# Fitting an antibody to a helix-turn-helix protein

How does an antibody grip a surface where charged side chains sit right beside small nonpolar ones? Burying a charge costs water that the binder must make up for, while an alanine offers little to hold. That is the problem posed by our target, a helix-turn-helix domain-containing protein from Halomonas.

Here is the target: MLNGSSVSDFVVKRQKELGLANADLANALGYSNHNVITMIRSGKTRLPLDKVRPMARVLDVDLAWLFRAVMSEYVPDTLAAIEQSLGAFTSQNERNLLEVWRHATDSSDPEITDELRKGFMSIMRLKEELAKP

And here is our starting antibody Fv: VH: DVQLQESGPSLVKPSQTLSLTCSVTGDSVTRVAWSWIRKFPGNRLEYMGYVSYSGSTYYNPSLKSRISITRDTSKNQYYLDLNSVTTEDTATYYCANQGADYWGQGTLVTVSA VL: DIVLTQSPATLSVTPGNSVSLSCRASQSVGFLLHWYQQKSHESPRLLIKYASDRASGIPSRFRGRGRGTRFRLSINSVETEDFGMYFCQQYLYDSPTFGGGTKLEIK

A model of the two together, with the target as the first chain:
Amino acid sequence: MLNGSSVSDFVVKRQKELGLANADLANALGYSNHNVITMIRSGKTRLPLDKVRPMARVLDVDLAWLFRAVMSEYVPDTLAAIEQSLGAFTSQNERNLLEVWRHATDSSDPEITDELRKGFMSIMRLKEELAKP
Amino acid sequence: DVQLQESGPSLVKPSQTLSLTCSVTGDSVTRVAWSWIRKFPGNRLEYMGYVSYSGSTYYNPSLKSRISITRDTSKNQYYLDLNSVTTEDTATYYCANQGADYWGQGTLVTVSA
Amino acid sequence: DIVLTQSPATLSVTPGNSVSLSCRASQSVGFLLHWYQQKSHESPRLLIKYASDRASGIPSRFRGRGRGTRFRLSINSVETEDFGMYFCQQYLYDSPTFGGGTKLEIK
């Protein structure tokens, strides 16, 4: 550990995976001083919430995922209250799927029966089988 | 696969500029950050600097006044220029990605009168 | 500046025995410490990333541990192909520094 920060661990590992330098993160976040990036990477300084969007973009990760990860670490009680009142954070692809579902059901919010659940699972198994070589 | 190949002179006279080229295949020189690292006689490694994804540079403070790293996107190459060399600059020079996961083969440069 | 001190400078071992190499940082680098191997006439090869994660293709006899300022690389049952130089590197700052190296040689 370093500083017990899963956000910093993610930033460090994803940055290396993508081949980005500290200068690239600094530029994306609008910092002239690379030391801010070093402090975020070490966990000594938190990633500011207003920098989550540009960080998600430069690290090429889903914004909702990173925002949830940051809130889970920094403000877990606030995250819990939000999710209890508004539902779980969803990715862009999940939102796209929900639009298809809402259109197909005319937004009727039908119950998910066991039969329908099995149907969904069957579609996903077929998709997995077709992706195999 | 990413491949890195150093090229340049193997012998440079003191006070001259050492100039090396790294040719990159299998990746774009503008997609990621690229670096130069050298190994001295006696096996000591020194990180020299990098050119970032966005084109920014970083140089080791010990070399700051003498080093320049540049890139040419049309040739998919990046370069090292080290000015005013001395015999202390005799080393094997490697190009590598910034994270040093991939290294070139290395090129020995001897600085000698 | 972060100084990495590797010990011992030279380690003589009979193949089949196990060894442990040390790297100490002058200030904490968290888990941002990598290990490299360099055999004669070869380029350095990444062995261990993030203190303990083996790089792709690295045999399980190589194990890293540590966090903060004290790190170790263990090689269980050294093979003849393992002889060469071993370097630690910190990856926290813009100018990653390397340790002075440990030479692993046949006894």

Every structure and binding effect we discuss is a model prediction, and none is an experimental finding. HC and LC mark the antibody's heavy and light chains, each numbered sequentially; residues without a chain label belong to the target.

At the outset, HC CDR-H2 hydrogen-bonds to Asp24, HC Ala33 pairs backbone to backbone with Gly19, and HC Asp101 forms a salt bridge with Lys16. The light chain covers the helices bearing Val12 and Thr38. Each round modifies the best design so far, which we call the reference.

## 1. HC Q98Y

We begin in CDR-H3 with HC Q98Y, and the modelled interaction gets much stronger. Both glutamine and tyrosine rest against Ala21, in a target loop. Elsewhere, LC Tyr91 gains Val12, while hydrogen bonds to Asn27 and Lys16 and a contact with Asp9 disappear. The contacts alone hardly explain so large a gain, though the broad ring may fill the space better. We carry the tyrosine forward.

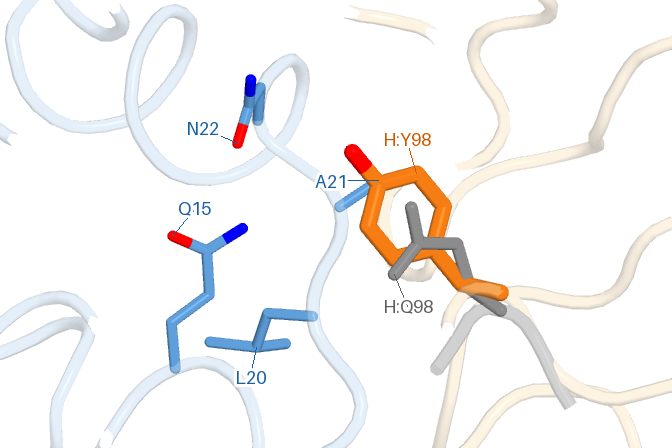
HC Q98Y, with the old side chain gray, the new one orange, and target residues Gln15, Leu20, Ala21 and Asn22 blue. Here and below, any dashes link polar atoms that lie close in one sampled model; only those that persist from model to model count as bonds in the text.

## 2. HC Y53R

Next comes HC Y53R in CDR-H2, which is predicted to be beneficial. Arginine keeps the contact with Leu20 and the backbone hydrogen bond to Asp24, but gives up tyrosine's packing against that aspartate. A positive charge near the carboxylate plausibly helps, although no salt bridge appears. The reference now holds both replacements.

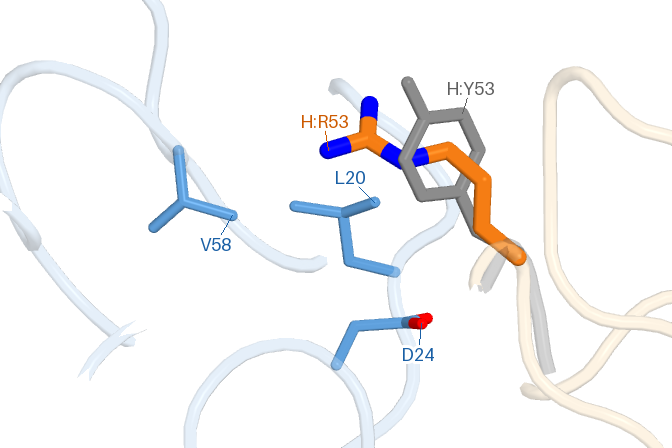
HC Y53R beside target residues Leu20, Asp24 and Val58.

## 3. HC Y98W

With HC Y98W, predicted affinity is essentially unchanged. Tryptophan still meets Ala21 and also reaches Asn22. There seems to be room for a larger ring but little reward for it, so tyrosine stays.

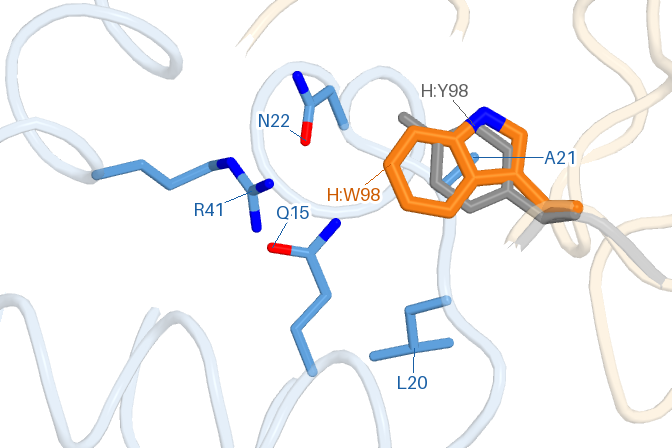
HC Y98W with target residues Ala21, Asn22 and Arg41.

## 4. LC Y91F

Removing a hydroxyl in CDR-L3 through LC Y91F makes the modelled interaction weaker. The backbone hydrogen bond to Arg41 survives, but the ring no longer lies against Val12 and Lys16. Other antibody residues pick up Lys16 without making good the loss. The hydroxyl may help seat the ring along this helix, and we keep it.

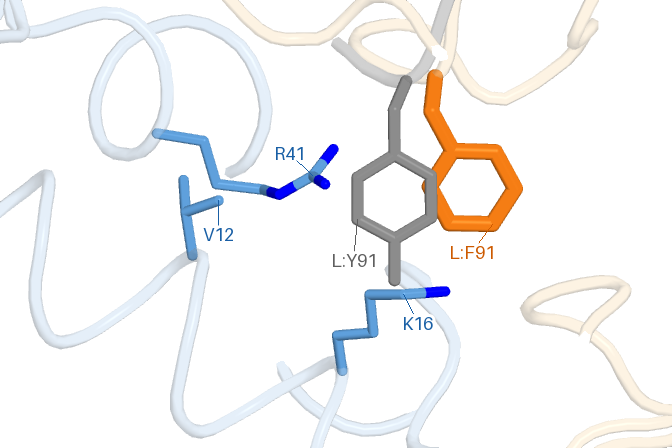
LC Y91F among target residues Val12, Lys16 and Arg41.

## 5. LC F31Y

What about adding a hydroxyl in CDR-L1? LC F31Y is predicted to be neutral. Phenylalanine touches Leu2, whereas tyrosine hydrogen-bonds to Asp9 instead. Trading a nonpolar contact for a polar one apparently comes out even, and the reference stands.

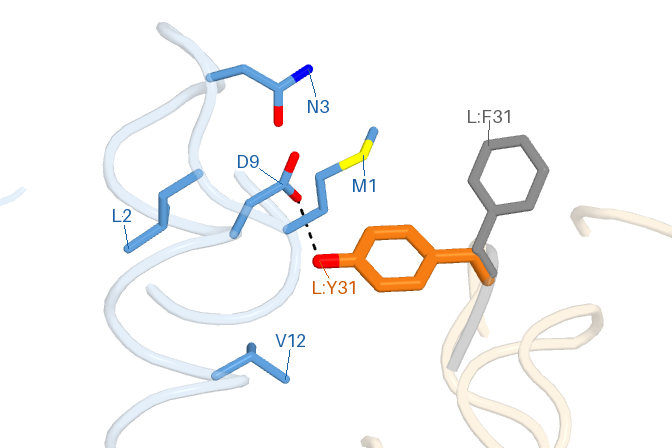
LC F31Y near target residues Leu2, Asp9 and Val12.

## 6. HC Y50L

Back in CDR-H2, HC Y50L lowers predicted affinity. Tyrosine spans Ala21 and Ala23, while leucine reaches only Ala21, and HC Ala33 loses its own contact with that residue. New hydrogen bonds form elsewhere, to Lys16 and Asn22, but do not compensate. A flat ring probably covers these small methyl groups better, and we retain it.

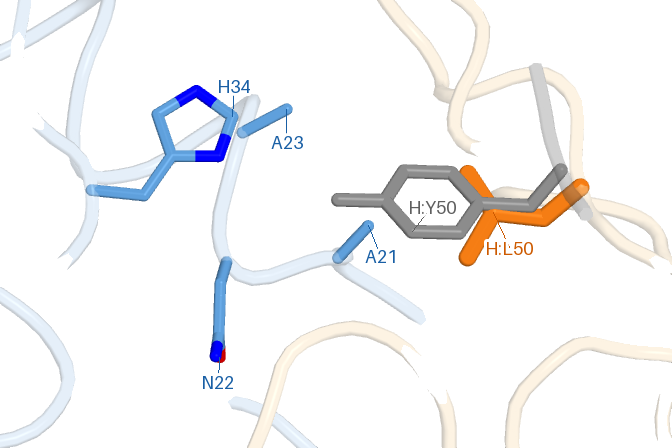
HC Y50L facing target residues Ala21, Asn22, Ala23 and His34.

## 7. HC Y50H/D101E

The pair HC Y50H/D101E is predicted to be strongly deleterious. Histidine, like leucine, holds Ala21 and misses Ala23. In CDR-H3, the longer glutamate preserves the salt bridge to Lys16. Poorer coverage of the alanines fits the previous round, but we cannot divide the blame between the replacements. Neither is kept.

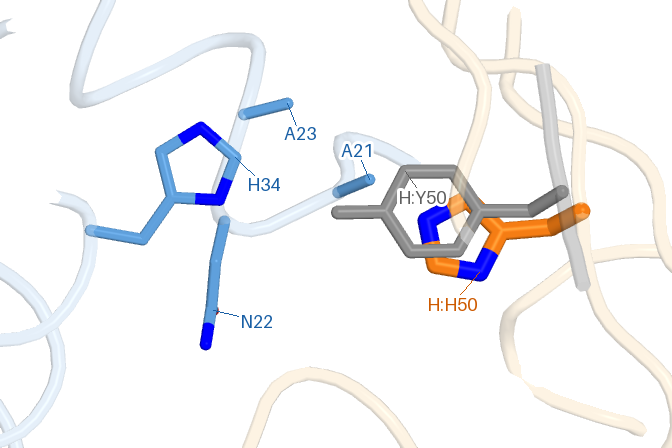
HC Y50H with target residues Ala21, Asn22, Ala23 and His34.

## 8. HC Y98L

When we make HC Y98L, the modelled interaction gets much weaker. Leucine touches Ala21 just as tyrosine does, yet its surroundings shift: HC Ala33 loses Ala21, HC Tyr50 loses Ala23, and LC Tyr50 loses Leu2. Added contacts with Lys16 and Asn3 do not rescue it. The aromatic ring, which stays, may help position the rest of the interface.

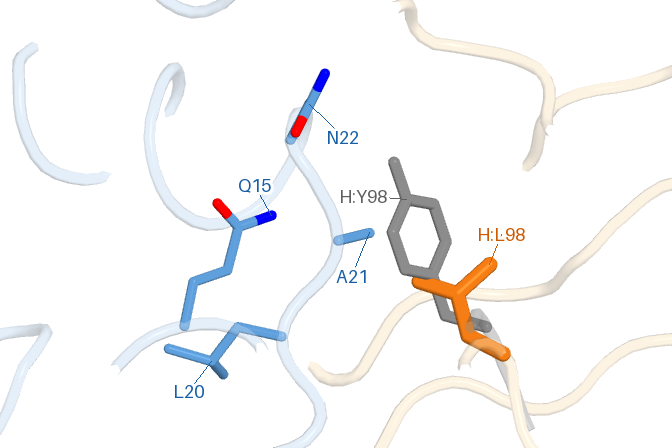
HC Y98L beside target residues Gln15, Leu20, Ala21 and Asn22.

## 9. HC Y98F

HC Y98F removes only the hydroxyl, and predicted affinity is lower. Phenylalanine keeps Ala21 and adds Leu20, while HC Ala33 again lets go of Ala21. Since tryptophan matches tyrosine, and glutamine and leucine fall far short, we can infer a preference for a large aromatic bearing a polar group. The reference is unchanged.

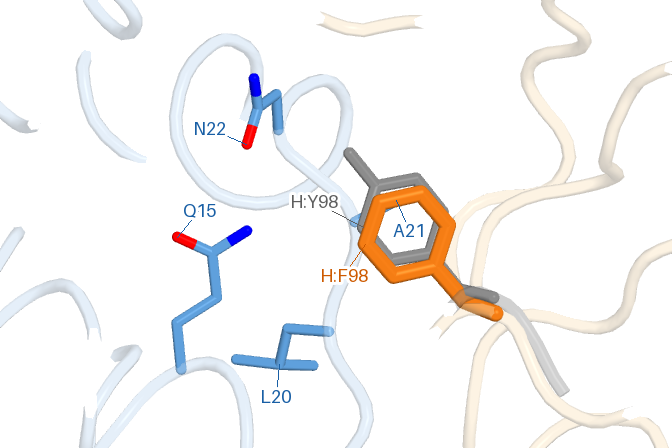
HC Y98F near target residues Leu20, Ala21 and Asn22.

## 10. HC Y98I/LC H34Y

Now both chains change, with HC Y98I/LC H34Y, and predicted affinity drops sharply. Isoleucine adds Gly19 to the Ala21 contact, and the new CDR-L1 tyrosine presses on Lys16, which histidine only grazes. However, LC Tyr91 loses Lys16, HC Ala33 loses Ala21, and HC Tyr50 loses Ala23. The missing heavy-chain ring and crowding around the lysine could both contribute. We discard the pair.

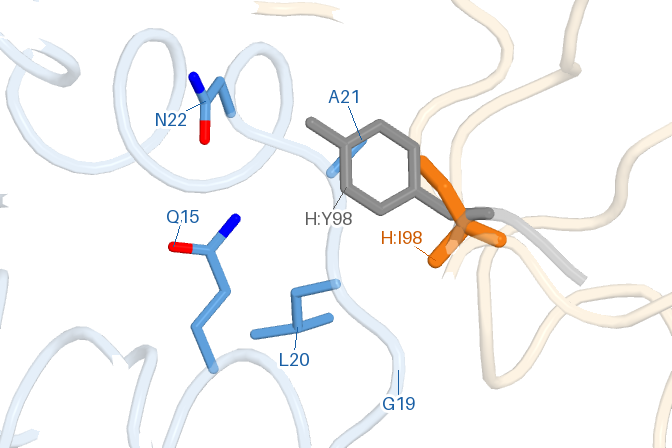
HC Y98I with target residues Gly19, Leu20 and Ala21.

## 11. HC Y98K/LC L92Y

Combining replacements in CDR-H3 and CDR-L3 as HC Y98K/LC L92Y gives a far weaker modelled interaction. In the reference, HC Tyr98 meets Ala21, and LC Leu92 nestles against Thr38, Arg41 and Ser42. The variant cannot be placed reliably on the target, so we have no new contacts to interpret, and we set it aside.

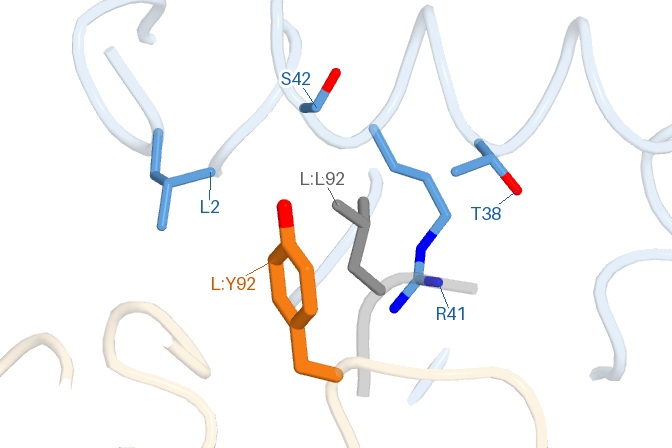
LC L92Y shown with target residues Leu2, Thr38, Arg41 and Ser42.

## 12. LC L92Y

On its own, LC L92Y is predicted to be highly deleterious. Tyrosine retains Thr38, Ser42 and the backbone hydrogen bond to Arg41, and even adds a hydrogen bond to Ser42. What it loses is leucine's packing against Arg41. A snug aliphatic fit on this helix seems worth more than the extra polar bond, so leucine remains.

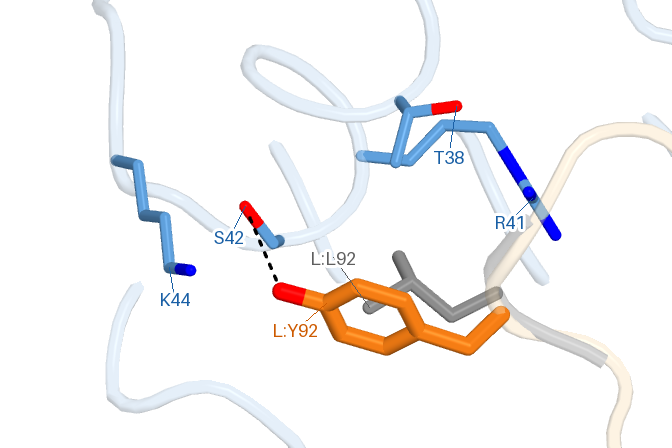
LC L92Y beside target residues Thr38, Arg41, Ser42 and Lys44.

## 13. LC F31I/L92T

With the smaller side chains of LC F31I/L92T, predicted affinity is much lower. Isoleucine only brushes Leu2, which LC Tyr50 also loses. Threonine keeps the backbone bond to Arg41 but surrenders the packing on Thr38, Arg41 and Ser42. Thinner coverage of either patch could be responsible, and neither replacement goes forward.

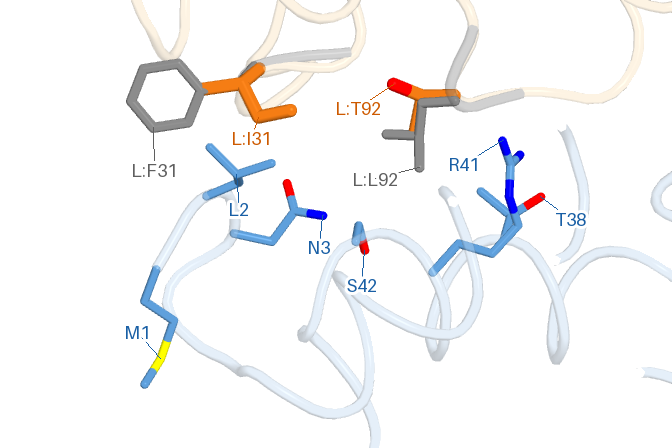
LC F31I/L92T with target residues Leu2, Thr38, Arg41 and Ser42.

## 14. HC G99A/LC F31R

Making HC G99A/LC F31R strengthens the modelled interaction. In CDR-H3, alanine leans on Lys16, which glycine scarcely reaches. Arginine maintains phenylalanine's contact with Leu2, presumably through its hydrocarbon stem. Nearby, LC Leu32 gains Leu2 and LC His34 closes on Lys16. Tighter packing is a reasonable explanation, though neither replacement is tested alone. We keep both.

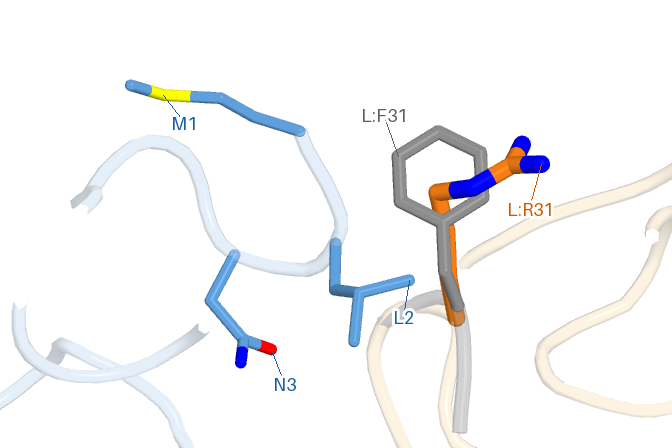
LC F31R near target residues Met1, Leu2 and Asn3.

## What the target wants

The best design carries HC Y53R/Q98Y/G99A and LC F31R. Its interface is confidently modelled, and its predicted affinity is far higher than at the start.

Here is its sequence: VH: DVQLQESGPSLVKPSQTLSLTCSVTGDSVTRVAWSWIRKFPGNRLEYMGYVSRSGSTYYNPSLKSRISITRDTSKNQYYLDLNSVTTEDTATYYCANYAADYWGQGTLVTVSA VL: DIVLTQSPATLSVTPGNSVSLSCRASQSVGRLLHWYQQKSHESPRLLIKYASDRASGIPSRFRGRGRGTRFRLSINSVETEDFGMYFCQQYLYDSPTFGGGTKLEIK

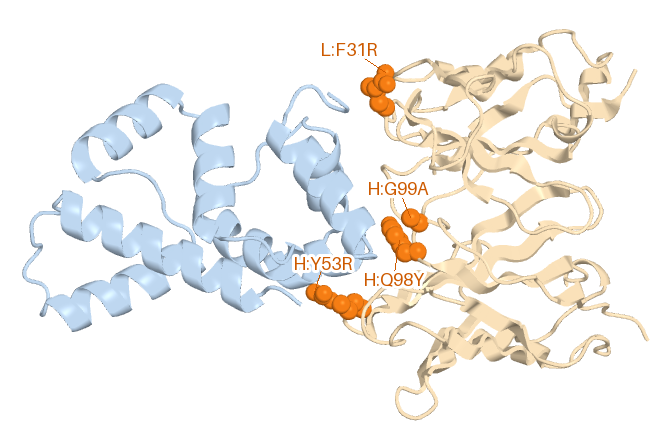
The whole final complex, with the target pale blue, the antibody pale orange, and the side chains of HC Y53R/Q98Y/G99A and LC F31R as orange spheres.

The predictions favor broad rings around Ala21 and Ala23: tyrosine or tryptophan at HC 98, and tyrosine at HC 50. Near Asp24, they favor HC Arg53 between the hydrogen-bonding serines of CDR-H2. Lys16 is best accommodated by a salt bridge from HC Asp101 together with packing from LC Tyr91, while leucine at LC 92 suits the helix bearing Arg41. LC 31 appears more tolerant, accepting tyrosine and, in partnership with HC Ala99, arginine.

They argue against shrinking HC 50 or HC 98, removing the hydroxyl from HC Tyr98 or LC Tyr91, and putting tyrosine at LC 92. On this surface, a new hydrogen bond is seldom predicted to repay the loss of well-fitted packing.